Engineer: The target is a sulfurtransferase from Oceanospirillaceae, possibly a single domain of it, and the site is a largely helical patch of its surface. The binder is a nanobody, numbered sequentially along its chain and not by an antibody scheme.

The target sequence is: MAKHDKTMTKAITLEVDNDGFLLNHFNWNEDIAQQLAENEGIDLTQNHWQLIHLIRQFYQEFDISPAMRPLTKYIKLHLGPEQASSIYLMQLFPQSPAKYLAKIAGLPRPENCL

The starting nanobody is: QLQLVESGGGLVQAGGSLRLSCTASGSWAVYGWFRQGPGKEREFVAVILSDSGTTYYVDSVKGRFTISRDNAKNTLYLQMNSLKSEDTAVYYCAANEESDADRQYWGKGTRVTVSS

Co-folded model of the target and the binder:
């Protein structure tokens, strides 16, 4: 195997719980985020990265992963009403935007996950 | 209180076309079409952002479906071309208000059946 193979690139050992959440969030970096997203079948775009960094900023300010309502309020404050729309968020993070965003951002599971 | 109301569903042969409509008066930040096939969870089909006009589609419908909005008629459309049996589903119109990004409004759905 001469070149990097997509099946062979799980080089970083991810220590995650049974639902795929990172056990030690201090070990997070963007390469780990990419791996977490790949495990969920999500191809990260600039729009995803914008939100990943924003939710980590939320965590730095409040010491908790936001549930859906605080999440959309924070996004609206920093980005605007279109990006805060739950319908917009569902096309980026299917089914449970607050849950999958926190997971990929290496943060603890939000309380009362959607 | 106004609701989203879909129309335009029906029975169509594979390869055919349908246009779905959804009346949605008011100020809405984001509009979308979702669908639920037999025994499946509701899935994203298409989204349009009100201010920018930017659209997003699920991969399985790209090039075949077009989401659009007629502001004068307060109507959201989904043009569905080259229909396949896998497109058989109940199609739902959805929107978020500009003032409340958490609050989703959903229509009752319109059934699309694609026969081979």
């Amino acid at each position: 195997m001469a070149k990097h193979d997509k099946t062979m690139t799980k080089a970083i050992t991810l220590e995650v719980d049974n639902d795929g959440f990172l056990l030690n969030h201090f070990n997070w970096n963007e390469d780990i985020a990419q791996q977490l997203a790949e495990n969920e079948g999500i191809d990260l775009t600039q729009n995803h990265w914008q939100l990943i960094h924003l939710i980590r900023q939320f965590y730095q300010e409040f010491d908790i992963s936001p549930a859906m309502r605080p999440l959309t309020k924070y996004i609206k404050l920093h980005l605007g009403p279109e990006q805060a729309s739950s319908i917009y968020l569902m096309q980026l993070f299917p089914q449970s935007p607050a849950k999958y965003l926190a997971k990929i951002a290496g943060l603890p599971r939000p309380e009362n996950c959607l | 209180q106004l609701q989203l109301v879909e129309s335009g569903g029906g029975l169509v042969q594979a390869g055919g076309s349908l246009r779905l409509s959804c009346t949605a008066s008011g100020s809405w930040a984001v509009y979308g079409w979702f669908r639920q096939g037999p025994g499946k969870e509701r899935e994203f089909v298409a989204v349009i952002l009100s201010d920018s006009g930017t659209t997003y589609y699920v991969d399985s419908v790209k090039g075949r479906f077009t989401i659009s909005r007629d502001n004068a008629k307060n109507t959201l459309y989904l043009q569905m071309n080259s229909l396949k049996s896998e497109d058989t589903a109940v199609y739902y119109c959805a929107a978020n208000e500009e003032s409340d990004a958490d609050r989703q409004y959903w229509g009752k759905g319109t059934r699309v059946t694609v026969s081979s």

How do the two meet?

Analyst: Mostly along the target's stretch from E82 to Q91, where the loop residue S85 links two helical segments. The target's N47, R69 and Q95 also make contact. All structures and outcomes here are computed rather than measured, with each effect resting on how a structure prediction model scores the interface.

Engineer: Each round mutates the best design so far. What happens with A to G at position 29 and N to G at position 96?

Analyst: The variant ranks far worse than the start, and the model cannot place it reliably. Binder A29 only grazes target E82, whereas binder N96 hydrogen bonds to the target's S85 and S86 and to the backbone of S86 and I87. Losing that network is the likelier cause, though the two mutations are not separated.

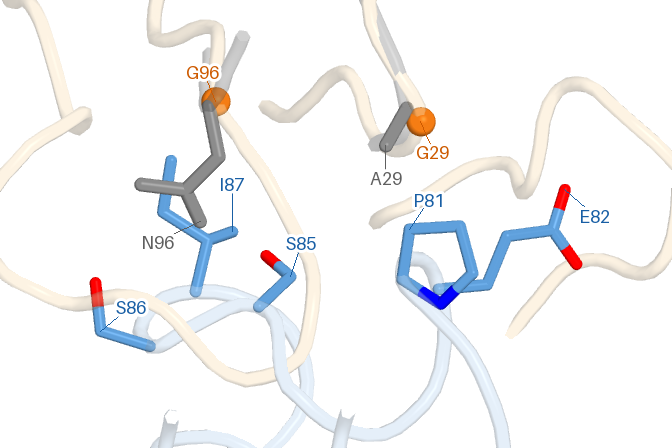
A to G at position 29 and N to G at position 96, overlaid on the earlier pose, with old side chains gray, new ones orange, and target P81, E82, S85, S86 and I87 blue. The close-ups each come from a single predicted structure, whose polar contacts are dashed; only those that persist from model to model count as bonds in the text.

Engineer: What about N to T at position 96 with A to F at position 101?

Analyst: This is expected to be a much weaker binder, and no dependable pose emerges. Binder A101 rests against target A84 and shares a backbone hydrogen bond with target S86. Phenylalanine may crowd that spot, and threonine may be unable to reproduce the asparagine's bonds.

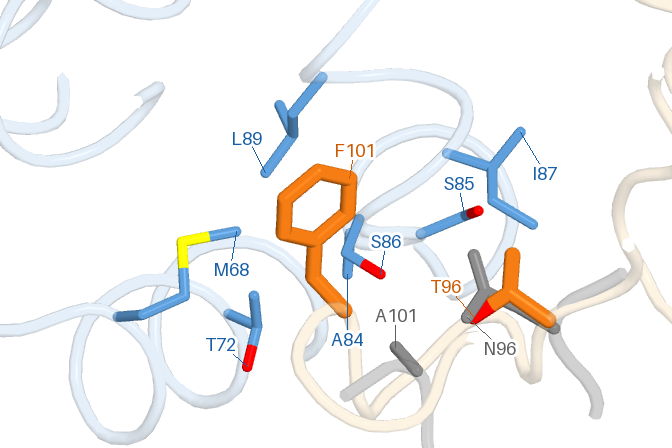
N to T at position 96 and A to F at position 101, overlaid on the earlier pose near target A84, S85, S86 and I87.

Engineer: And A to H at position 101 with D to F at position 102?

Analyst: The calculation strongly disfavors the pair and leaves its placement uncertain. Binder D102 forms a salt bridge with target R69, which phenylalanine cannot do, and histidine puts a ring where alanine meets target A84. Either could be responsible.

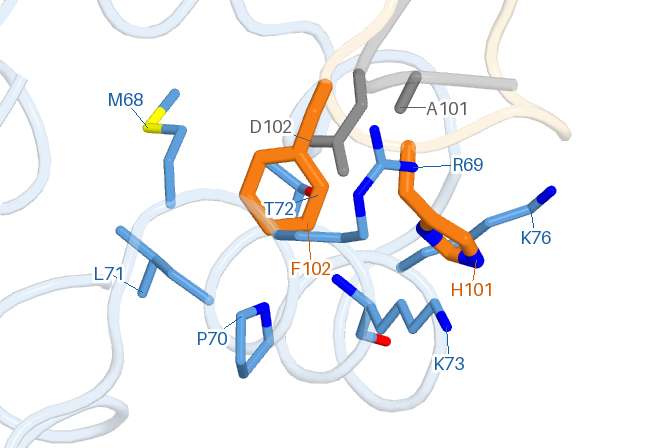
A to H at position 101 and D to F at position 102, overlaid on the earlier pose near target M68, R69, T72 and K76.

Engineer: How does A to L at position 101 fare?

Analyst: It ranks better and becomes the best design so far. Where alanine lies against target A84 alone, leucine also reaches the target's K76, P81 and S85, and its backbone gains further hydrogen bonding to target S86. Filling this hollow seems to outweigh the loss of the salt bridge between binder D102 and target R69.

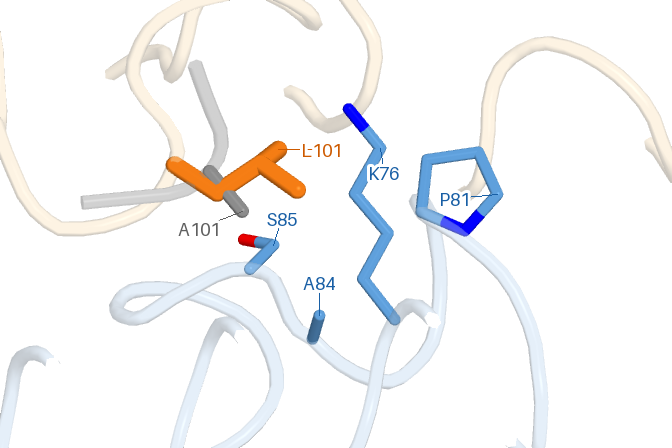
A to L at position 101, with target K76, P81, A84 and S85.

Engineer: From there, what do Y to I at position 56 and L to I at position 101 do?

Analyst: Together they are predicted to be very damaging. Position 56 still touches the target's Y88 and Q91 but loses its hydrogen bond to target N47. Position 101 keeps only its contact with target A84 and no longer bonds to target S86. A new hydrogen bond from binder D102 to target T72 apparently cannot compensate.

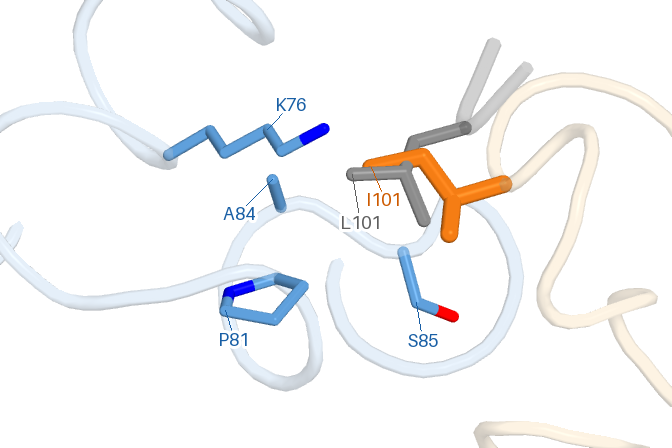
L to I at position 101, with target K76, P81, A84 and S85.

Engineer: What comes of Q to I at position 104?

Analyst: It is superior by the score and is carried forward. Glutamine's hydrogen bond to target S86 goes, but isoleucine lies against both S86 and its neighbor I87. Binder V47 also meets target I87, and binder D102 regains its salt bridge with target R69. Covering the target's nonpolar I87 is plausibly worth more than the lost bond.

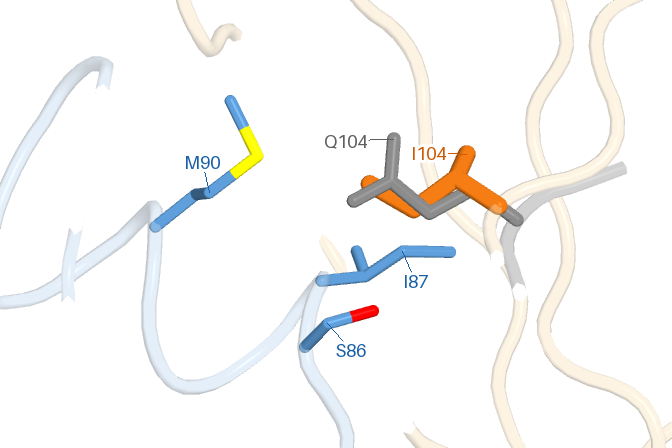
Q to I at position 104, with target S86, I87 and M90.

Engineer: And L to F at position 101?

Analyst: That ranks far worse, with no trustworthy model of the complex. Leucine fits against the target's P81, A84 and S85 while its backbone bonds to target S86. A large, rigid ring probably cannot fit while leaving that backbone in place.

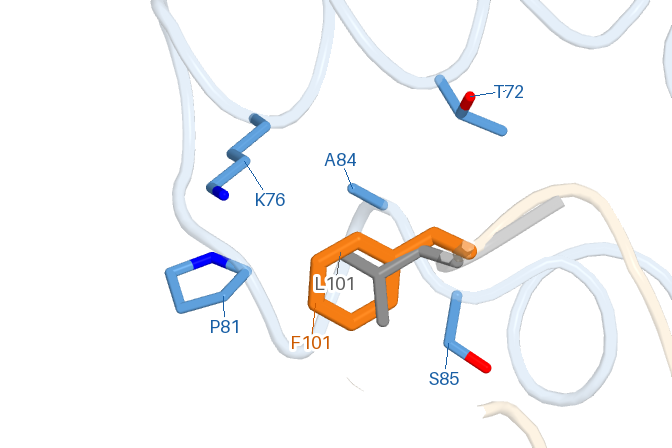
L to F at position 101, with target T72, K76, P81, A84 and S85.

Engineer: What is the result of S to R at position 52 with A to F at position 94?

Analyst: The variant is expected to be a far weaker binder, and its position on the target is unresolved. Binder S52 hydrogen bonds to target E82 through both side chain and backbone, while binder A94 just brushes target I87. Both become much bulkier, so crowding at either is plausible.

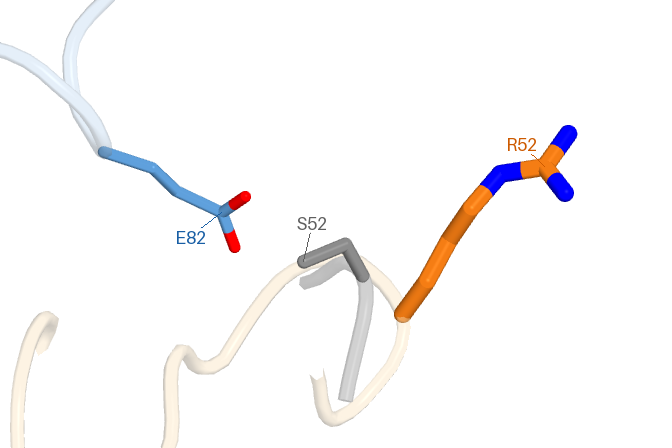
S to R at position 52, overlaid on the earlier pose beside target E82.

Engineer: How about A to V at position 94 with L to H at position 101?

Analyst: The pair is far inferior by the score, and the contacts do little to explain it. Histidine keeps leucine's contacts with the target's P81, A84, S85 and S86. Valine closes in on target I87, while binder F34 loses touch with it. Neither mutation can be blamed alone.

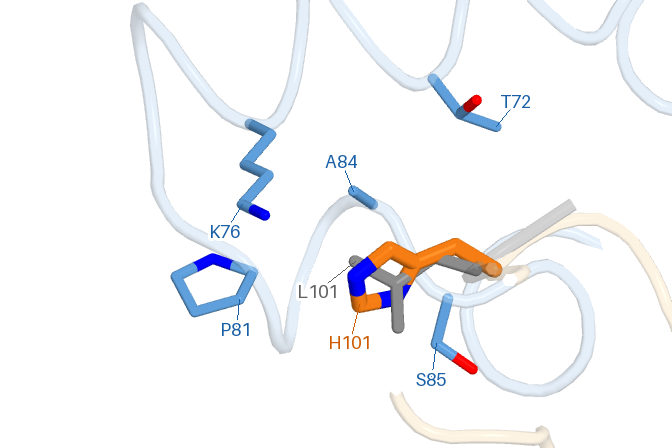
L to H at position 101, with target T72, K76, P81, A84 and S85.

Engineer: What does a round with A to V at position 29 and D to S at position 51 give?

Analyst: It is predicted to be advantageous, and both mutations join the best design so far. Alanine has no consistent contact, but valine reaches the target's P81 and E82. Serine keeps the backbone hydrogen bond to target E82 while removing a negative charge beside that glutamate. Binder E98 also gains a salt bridge with target K76 and contact with target P81. Better packing and less repulsion may both contribute.

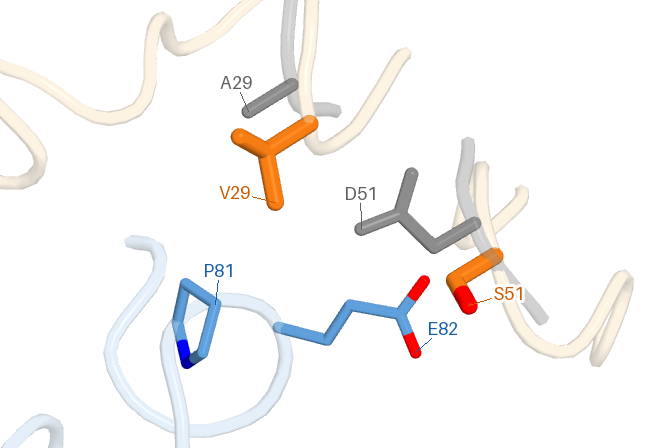
A to V at position 29 and D to S at position 51, with target P81 and E82.

Engineer: What about L to I at position 101 on its own?

Analyst: The calculation strongly disfavors it. Isoleucine keeps the backbone bonds to target S86 and contact with target K76 and A84, but trades the target's P81 and S85 for T72. Binder D102 also stops resting on target R69. Since the two side chains are isomers, shape seems to matter, with branching next to the backbone fitting poorly.

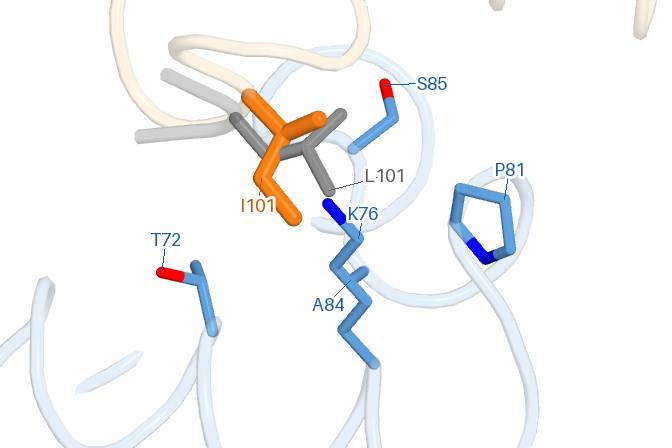
L to I at position 101, with target T72, K76, P81, A84 and S85.

Engineer: And A to E at position 95?

Analyst: It ranks worse. Either residue only skims target I87, and binder V30 gains contact with target E82, so the contacts offer no clear cause. A charge may be awkward so close to a nonpolar patch.

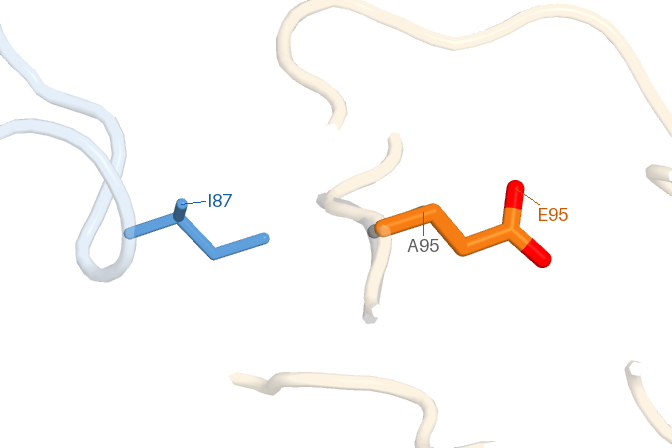
A to E at position 95, with target I87.

Engineer: How does N to Q at position 96 turn out?

Analyst: The variant is expected to be a weaker binder. Glutamine still hydrogen bonds to target S86 and to the backbone of the target's S86 and I87, but the bond to target S85 is gone, and binder I104 loses contact with target S86. The same amide on a longer arm appears to fit less precisely.

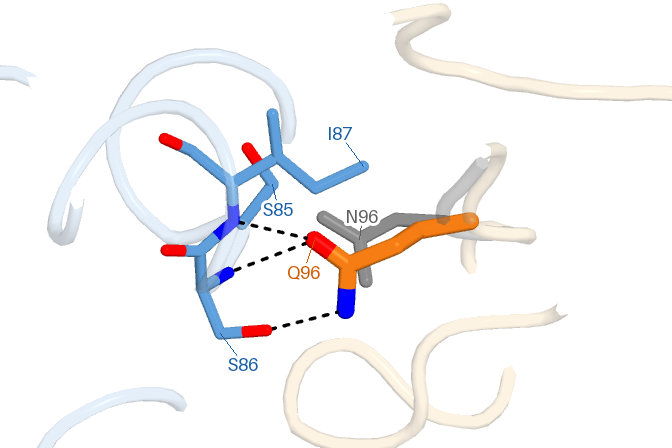
N to Q at position 96, with target S85, S86 and I87.

Engineer: What follows from L to K at position 49?

Analyst: It is predicted to be tolerated, ranking about the same, so leucine stays. Lysine lies against the target's E82 and Y88 just as leucine does, presumably using its hydrocarbon stem. A salt bridge appears between binder D100 and target R69, with no net benefit.

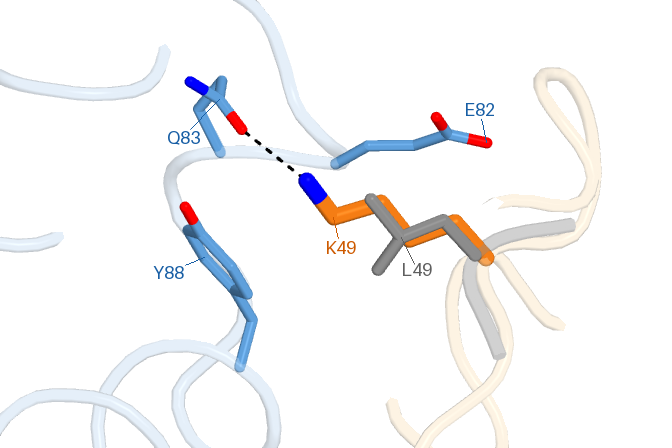
L to K at position 49, with target E82, Q83 and Y88.

Engineer: And V to K at position 29?

Analyst: That is inferior by the score. Lysine keeps valine's contact with target P81 but not with target E82, despite their opposite charges. Binder E98 loses its salt bridge with target K76 and its contact with target P81, which a new bridge from binder D100 to target R69 does not seem to repay.

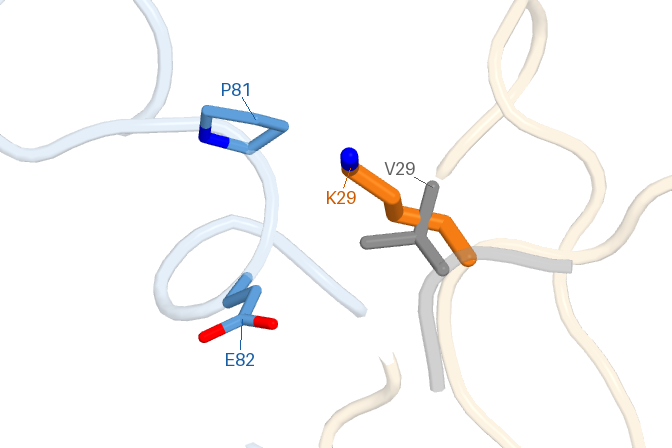
V to K at position 29, with target P81 and E82.

Engineer: What does N to I at position 96 do?

Analyst: It is predicted to be severely damaging, and the model settles on no reliable pose. Isoleucine is close to asparagine in size, but its side chain cannot hydrogen bond to the target's S85, S86 or I87. This single mutation supports the idea that those bonds anchor the interface.

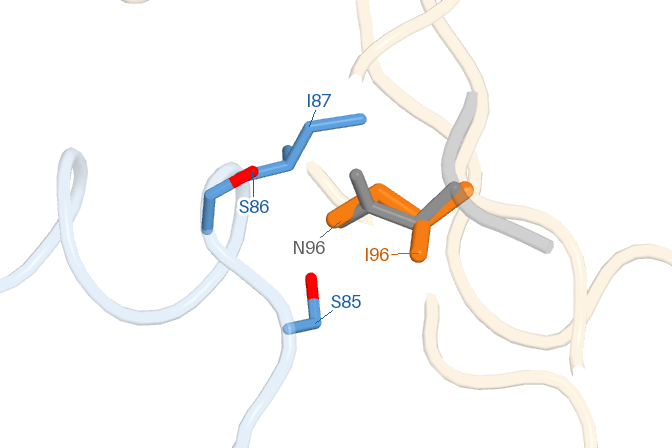
N to I at position 96, overlaid on the earlier pose near target S85, S86 and I87.

Engineer: How about L to H at position 49 with I to N at position 104?

Analyst: The combination ranks worse. Histidine keeps leucine's contacts and adds a hydrogen bond to target E82. Asparagine bonds to target S86 but gives up isoleucine's packing against the target's S86 and I87. Binder V30 gains contact with target E82, while binder V47 parts from target Q91. The new polar bonds may be worth less than the lost packing.

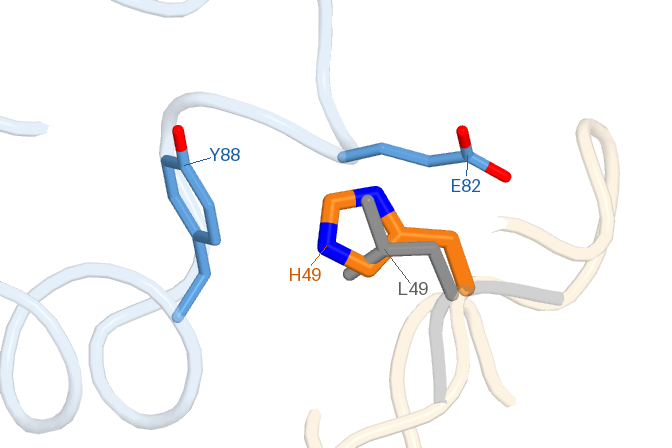
L to H at position 49, with target E82 and Y88.

Engineer: And R to E at position 103?

Analyst: The calculation neither favors nor disfavors it, and arginine stays. Both residues make only glancing contact with target S86, which probably explains why reversing the charge matters so little.

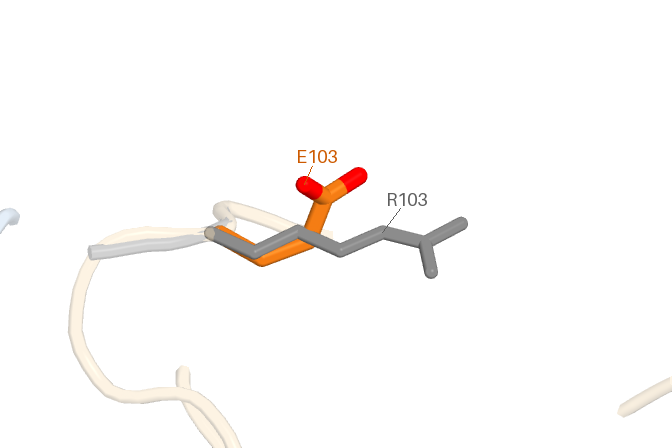
R to E at position 103, with no target residue near enough to be drawn.

Engineer: Which design comes out best overall?

Analyst: The one with A to V at position 29, D to S at position 51, A to L at position 101 and Q to I at position 104. It ranks far better than the start, and its interface is predicted with confidence.

Its sequence is: QLQLVESGGGLVQAGGSLRLSCTASGSWVVYGWFRQGPGKEREFVAVILSSSGTTYYVDSVKGRFTISRDNAKNTLYLQMNSLKSEDTAVYYCAANEESDLDRIYWGKGTRVTVSS

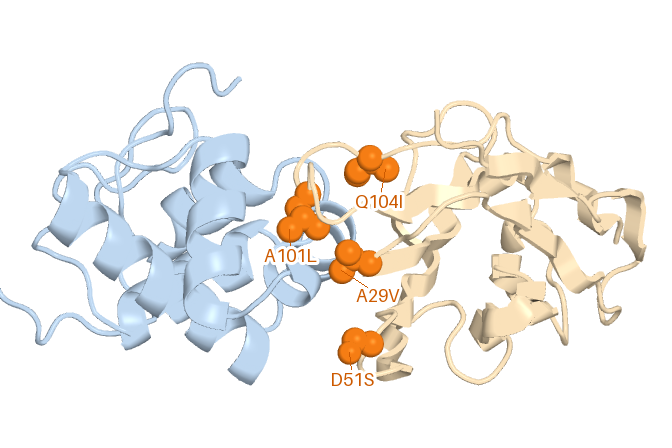
The whole final complex, with the target pale blue, the binder pale orange and the side chains that differ from the start as orange spheres.

Engineer: So what does this target want from a binder?

Analyst: The predictions favor precise hydrogen bonds to the target's S85, S86 and I87, surrounded by well-fitted nonpolar side chains. On the binder, that means asparagine at position 96 and leucine at 101, which fills the space by the target's K76, P81, A84 and S85. Isoleucine at 104 joins binder V30, F34, V47 and A94 around target I87.

Near target E82, they favor valine at binder position 29 together with uncharged serine at 51, while the binder's backbone from 50 to 52 and its S52 side chain supply hydrogen bonds. Binder Y56 bonds to target N47 and binder E98 pairs with target K76, though neither is tested alone. Binder position 49 tolerates lysine, and 103 tolerates glutamate.

The predictions argue against lengthening or removing the amide at binder position 96, a ring or isoleucine at 101, lysine at 29 and glutamate at 95. They also suggest that an extra hydrogen bond or salt bridge is a poor trade when it costs close packing on this target.